Substitutions in a minibinder against nucleoside 2-deoxyribosyltransferase

The target was nucleoside 2-deoxyribosyltransferase from Syntrophorhabdus.

Target sequence: MTFDVCVSYTDCMPVSIYLAGPLFSLAERDFNERLARALGEAGYEVLLPQERCRNLGDRLRDIYHRCVADIERSDVVVAVFDGPDVDSGTAFEVGYARAQNKPVIGLRTDTRACQGDGPNAMLRFSVRYIDARDRDFADMTSMVVEEIGRSLAEGT

Starting binder sequence: GLSAAELRAEVDRFFDDYRREHPDSPLALLLSMAARGIRGADSPETARAYLRFYLRNFFSMYRKWLEERGITADEELAFRVFYARFLEIVRAQ

Predicted complex (target, then binder):
Amino acid sequence: MTFDVCVSYTDCMPVSIYLAGPLFSLAERDFNERLARALGEAGYEVLLPQERCRNLGDRLRDIYHRCVADIERSDVVVAVFDGPDVDSGTAFEVGYARAQNKPVIGLRTDTRACQGDGPNAMLRFSVRYIDARDRDFADMTSMVVEEIGRSLAEGT
Amino acid sequence: GLSAAELRAEVDRFFDDYRREHPDSPLALLLSMAARGIRGADSPETARAYLRFYLRNFFSMYRKWLEERGITADEELAFRVFYARFLEIVRAQ
Repeated sequence: MTFDVCVSYTDCMPVSIYLAGPLFSLAERDFNERLARALGEAGYEVLLPQERCRNLGDRLRDIYHRCVADIERSDVVVAVFDGPDVDSGTAFEVGYARAQNKPVIGLRTDTRACQGDGPNAMLRFSVRYIDARDRDFADMTSMVVEEIGRSLAEGT
Repeated sequence: GLSAAELRAEVDRFFDDYRREHPDSPLALLLSMAARGIRGADSPETARAYLRFYLRNFFSMYRKWLEERGITADEELAFRVFYARFLEIVRAQ
């Protein structure tokens, strides 16, 4: 197979990921930071709202505009669905990304029964869904990377 | 600055260092993922998309690796050397 890729280093900017998920508890923020670091070590640019919006305080309109702009410039969204229900902010971000024709990877690590076998139909079928309830962190991260590759190479 | 031969040696050191630092991580399987994606593609277009995706990944990691070690090089030459060597490494998987 002959690879005829248009190849300058300026065309090879890192793949960018917007990492959506709940950020209300210390444990949620720590998980998000750990996942962002792991993806960064794998060569991605990770747009993490809790870091990106740290300097905005309670300026909710500014937070909204920055997050929307970050989704718009990302190549892919990874959305953490953990919680008793999917966080409403995360659900909006999934819907917005899909309307922008961005692929979305939906990730569940939460073993609680509240969400049953998956989220509601609107979320479930908006994403490439990863059920990682029985996976350690390294396996989960590997699954995320592989699904990102499929979504960008093969389409949503 | 560094010659093409010297840069090729740096690329090999990068992949050796990466493997040593991540021997037990599923992320150490990134080369296997790249090879599976490229070889398993159902069209030349999909194969090129997989190649571009993984090339962006690995070159991003390589640039950081060079920066951390204080190694400077002509960016176009470094990329061309990396790309050529990356293709050889992926084919060998």

All structures and outcomes described here were computed, and none rests on a binding measurement.

The first design, I38A/E76G/F79I, was far less likely to bind than the starting binder, by the model. Originally, I38 had rested on target F3, E76 on target Y9, and F79 on target S8, Y9 and C12. The variant could not be placed reliably, perhaps because all three smaller side chains offered less surface to the target's N-terminal region.

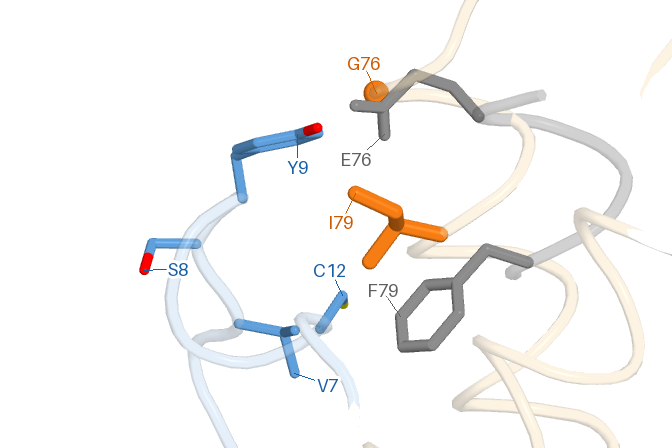
Binder substitutions F79I/E76G near target V7, S8, Y9 and C12, with old side chains in gray, new ones in orange and target residues in blue. Dashes in these pictures mark polar contacts in a single prediction; the description keeps to bonds found in a majority of the models.

P26V/L55D, made from the starting binder, sharply lowered the predicted likelihood of binding. P26 had only grazed target S142, whereas L55 had packed against target C12. No dependable complex emerged, and a carboxylate at a nonpolar contact was one plausible cause.

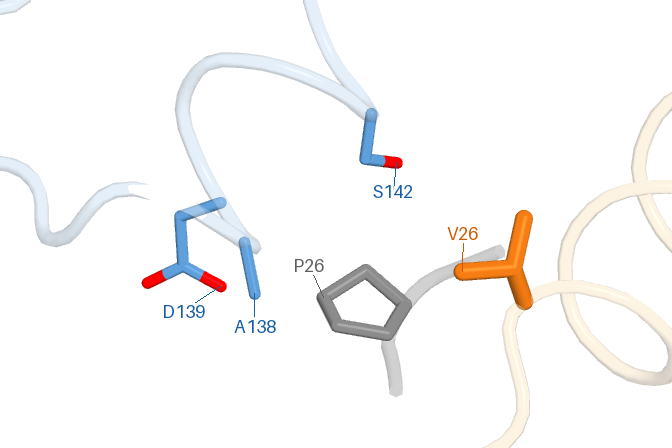
Binder P26V, overlaid on the earlier design's pose, with target A138, D139 and S142.

With L51K/N57L, the model found binding far more likely, and this became the best design so far. In binder helix 3, N57 had hydrogen-bonded to target Y44 and the A42 backbone; leucine instead lay against target V15, G43 and Y44. Position 51 gave up a marginal contact with target F3, and binder F59 left target Y9. A hydrophobic side chain probably suited the patch around Y44, although neither substitution was tested alone.

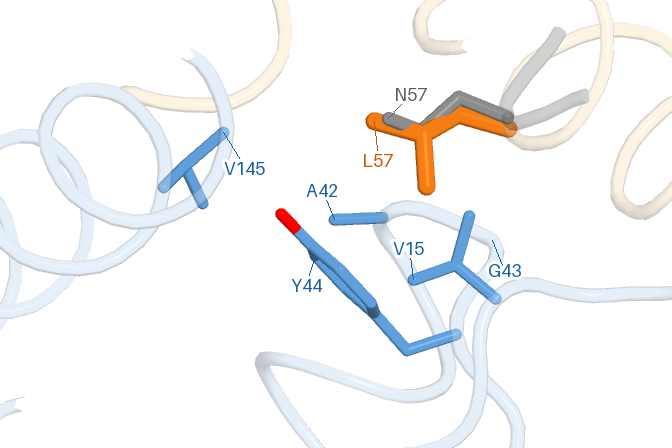
Binder N57L with target V15, A42, G43, Y44 and V145.

F53H/K64R/Y83S made binding more likely by the model, and all three were carried forward. F53 had sat among target V15, Y44, I148, G149 and L152. Histidine kept V15, Y44 and G149 and added a hydrogen bond to Y44, suggesting that a polar ring fitted here. R64 bonded to the target G40 backbone as lysine had, while S83 lost the tyrosine's contact with target V7. Elsewhere, binder R36 regained a salt bridge with target E146, and binder Y50 its packing against target R150.

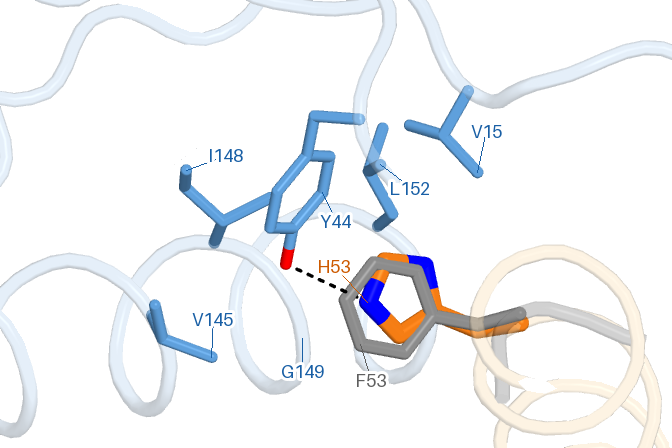
Binder F53H among target V15, Y44, V145, I148, G149 and L152.

L55M/S60K was less likely to bind than the best design so far, according to the model. Methionine exchanged a faint contact with target C6 for packing against V7. Lysine reached target P14 and Y44 but lacked the serine's hydrogen bond to the G43 backbone, and binder R63 lost its bond to the target C12 backbone. The added packing may not have repaid those losses.

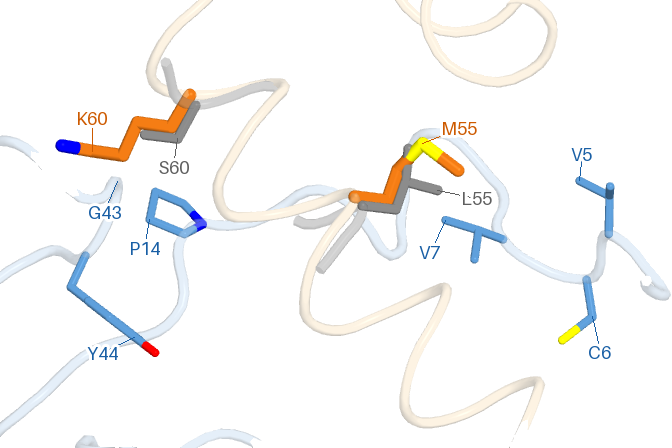
Binder S60K/L55M with target C6, V7, P14, G43 and Y44.

The model rated Y54N/R56K/L57V far less likely to bind, and it was discarded. R56 had hydrogen-bonded to the backbone of target M13 and P14 while pairing with D75, a network that lysine's single amino group would struggle to reproduce. L57 had covered target V15 and Y44, and Y54 had skimmed target V145, E146 and G149. Without a trustworthy structure for the variant, the cause remained uncertain.

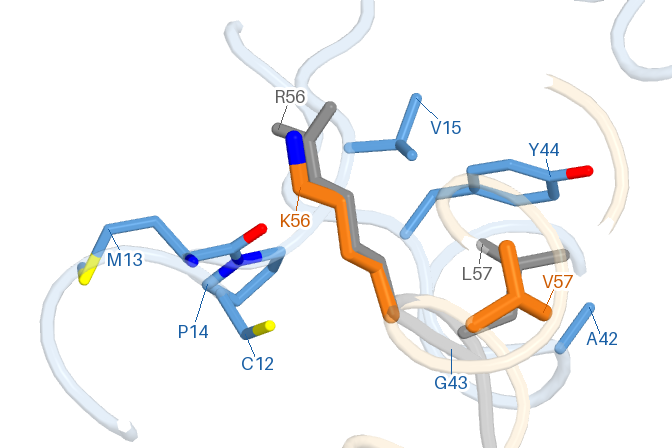
Binder R56K/L57V with target C12 to V15 and A42 to Y44.

T46L/Y50Q/R91F left the predicted likelihood of binding about the same and was not kept. Y50 had lain against target R150, A153 and E154, hydrogen-bonding to E154, whereas glutamine only brushed G149 and R150. Position 46 stayed peripheral. New contacts, including binder F91 against target F3 and a bond from binder K51 to the target D4 backbone, may have offset the loss of the tyrosine.

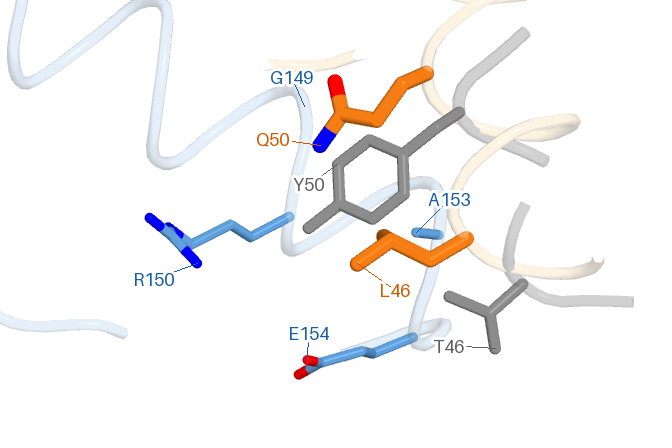
Binder Y50Q/T46L beside target G149, R150, A153 and E154.

S60N/M61I/E75D was more likely to bind, by the model, and became the best design so far. N60 preserved the hydrogen bond to the target G43 backbone while also meeting P14, and I61 extended the methionine's contact with target A42 to G43. Binder R64 gained a bond to the target Y44 backbone. The shorter D75 of the binder no longer reached target Y9, so a closer fit around target G43 plausibly outweighed that loss.

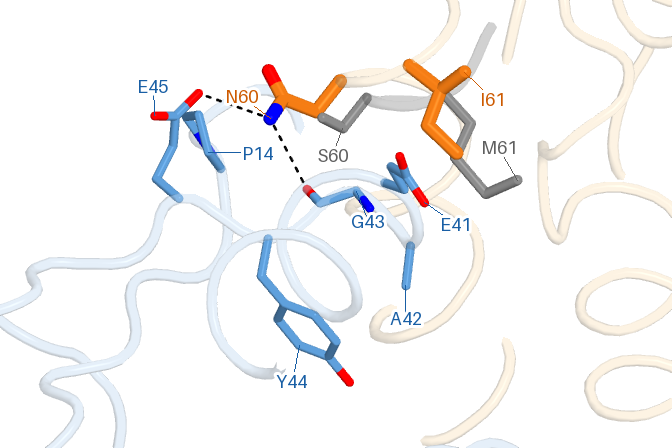
Binder S60N/M61I with target P14 and E41 to E45.

With L30I/E45F, binding became far less likely in the model. Isoleucine retained target A42 and added V145, while binder position 45 had no stable contact before or after. These local changes did not explain the result. Farther away, however, binder R36 lost its salt bridge with target E146, and binder R56 its bond to the target P14 backbone, suggesting that the interface had shifted.

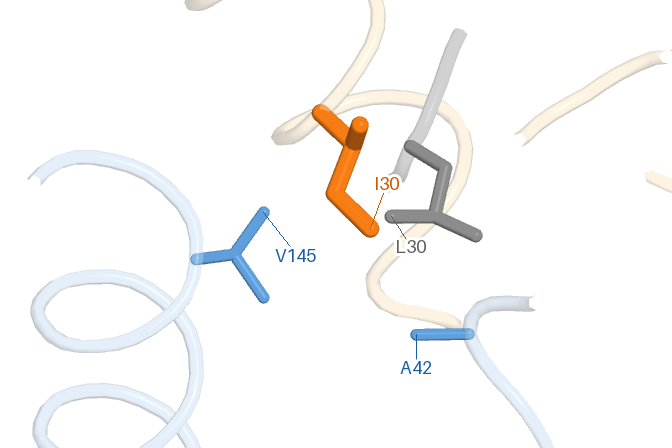
Binder L30I beside target A42 and V145.

F59W/R63M reduced the modelled likelihood of binding. The larger ring at 59 met target Y9 instead of C12, and methionine lost the arginine's slight contact with target P14. Backbone hydrogen bonds from binder R56 to target P14 and from binder R64 to target Y44 also disappeared, possibly because tryptophan displaced helix 3.

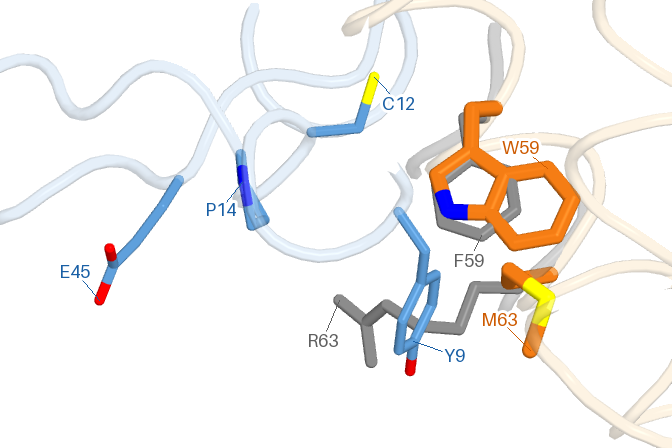
Binder F59W/R63M with target Y9, C12, P14 and E45.

For A49V/R56Q/N60Q, the model judged binding far less likely. A49 had touched target A153, N60 had engaged target P14 and G43, and R56 had linked the target M13 and P14 backbone with target D75. No reliable binding arrangement was found. Neutral glutamine could not have supplied the arginine's salt bridge, although added bulk at 49 and 60 may also have contributed.

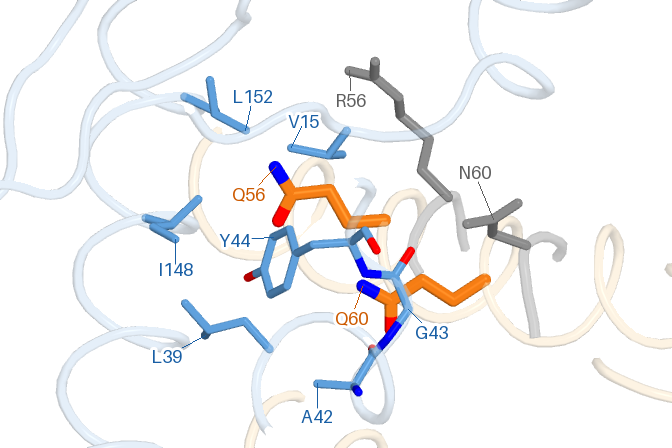
Binder R56Q/N60Q, overlaid on the earlier design's pose, with target residues including V15, A42, G43 and Y44.

P26F/F79W was predicted to be less likely to bind. Position 26 moved from target E41 and A42 to A42, T141 and S142. In binder helix 4, F79 had contacted target S8 and C12; tryptophan spread over V7, Y9, D11 and C12 and bonded to the S8 backbone. The broader contacts did not account for the decline, though binder R64 again lost its bond to target Y44.

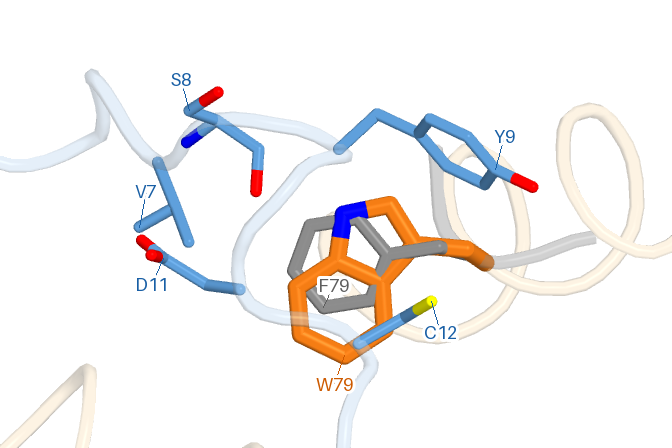
Binder F79W with target V7, S8, Y9, D11 and C12.

By the model, L57D/R64Y/F79Y was far less likely to bind. L57 had rested against target G43 and Y44, R64 had bonded to the target G40 and Y44 backbone, and F79 had met target S8 and C12. The variant had no convincing placement. Burying a carboxylate at 57 and removing the arginine's hydrogen-bond donors were both plausible penalties.

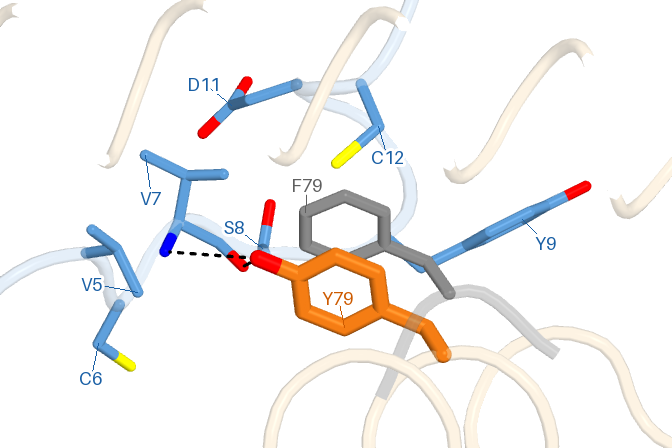
Binder F79Y with target V5 to Y9, D11 and C12.

P26R/H53S also made binding far less likely in the prediction. R26 formed a salt bridge with target E41, where proline had simply packed. Serine touched only target L152, giving up the histidine's hydrogen bond to Y44 and its packing with Y44, I148 and G149. Binder L30 and I61 both lost target A42, so removing the ring may have loosened the surrounding interface.

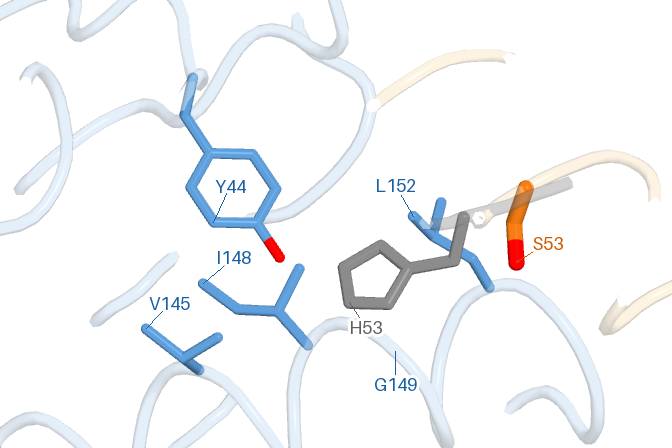
Binder H53S among target Y44, V145, I148, G149 and L152.

M33L/L57A/F79W came out less likely to bind, by the model. L33 kept target V145 and E146 but lost S142, and A57 kept target G43 but lost Y44. W79 again made extensive contacts between target V7 and C12, while binder R64 lost its bond to target Y44. Gains near the target's N-terminus apparently could not compensate for thinner coverage elsewhere.

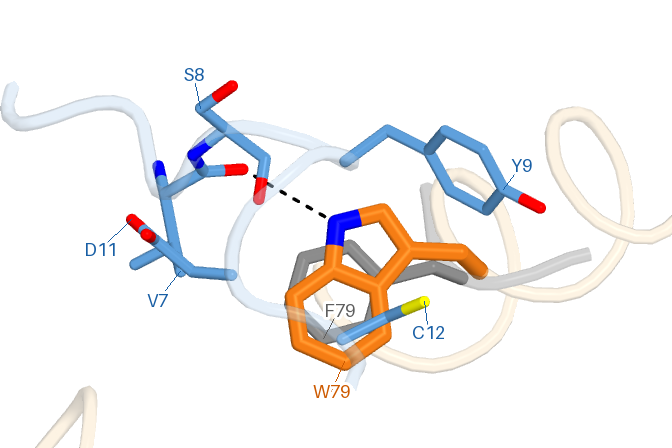
Binder F79W in this design, beside target V7, S8, Y9, D11 and C12.

The model considered L29N/L57S/R64K less likely to bind. Position 29 remained at the fringe, near target S142. Serine only skirted target A42, G43 and Y44, and lysine lacked the arginine's bonds to the target G40 and Y44 backbone. Both changes probably weakened the modelled hold on the same stretch of the target.

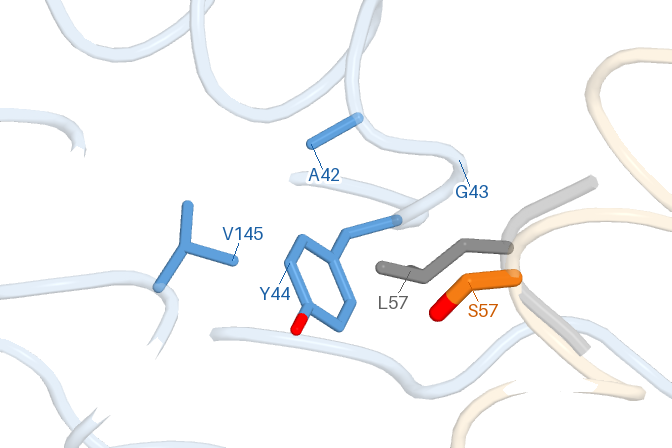
Binder L57S with target A42, G43, Y44 and V145.

With R48V/R52H/L57Y, predicted binding was far less likely. Position 48 stayed off the interface, while H52 retained target V7 but lost the arginine's salt bridge with D11. Y57 kept target G43 and Y44 and bonded to the A42 backbone, yet binder L30 lost target A42, and binder M33 lost target S142 and V145. The missing charge pair, crowding by tyrosine, or both could have been responsible.

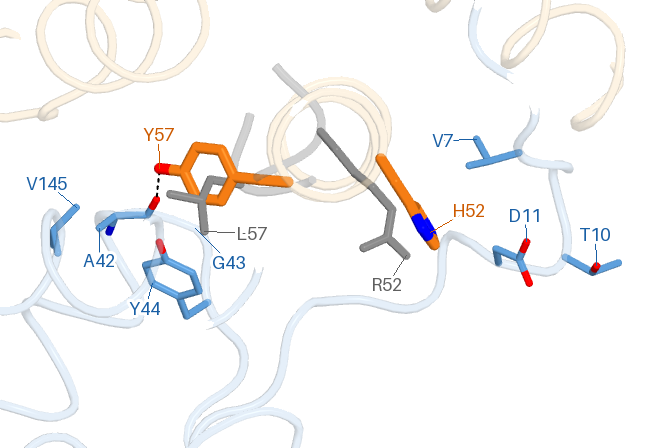
Binder L57Y/R52H with target residues including V7, D11, A42, G43 and Y44.

The best design overall combined L51K/N57L, F53H/K64R/Y83S and S60N/M61I/E75D. By the model, it was far more likely to bind than the starting binder, and its interface was predicted with confidence.

Final binder sequence: GLSAAELRAEVDRFFDDYRREHPDSPLALLLSMAARGIRGADSPETARAYKRHYLRLFFNIYRRWLEERGITADDELAFRVFSARFLEIVRAQ

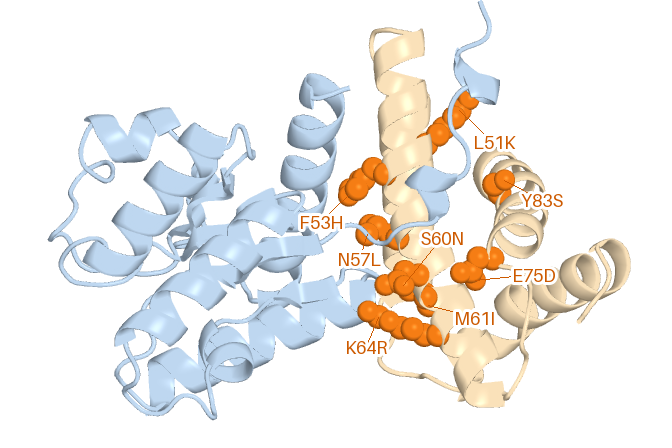
The whole final complex, with the target in pale blue, the binder in pale orange and side chains that differ from the starting binder as orange spheres.

The predictions favored a binder whose helix 3 covered target Y44 and hydrogen-bonded to the nearby backbone. The preferred binder residues were a ring able to hydrogen-bond at 53, medium-sized aliphatic side chains at 57 and 61, and a compact polar residue at 60 for the target G43 backbone. Arginine was favored at 52 for target D11, at 56 for target M13, P14 and D75, and at 64 for target G40 and Y44. Support came from nonpolar binder residues L30, M33, F59 and F79, and from binder R36 paired with target E146.

Designs fared worse in the predictions when they replaced binder R52 or R56, removed the ring at 53, put aspartate at 55 or 57, made 57 smaller or aromatic, or placed tryptophan at 59 or 79. Because substitutions always came in groups, these preferences remained inferences. In general, the model favored preserving the packing and backbone hydrogen bonds around target Y44 and P14 over adding contacts at the edges.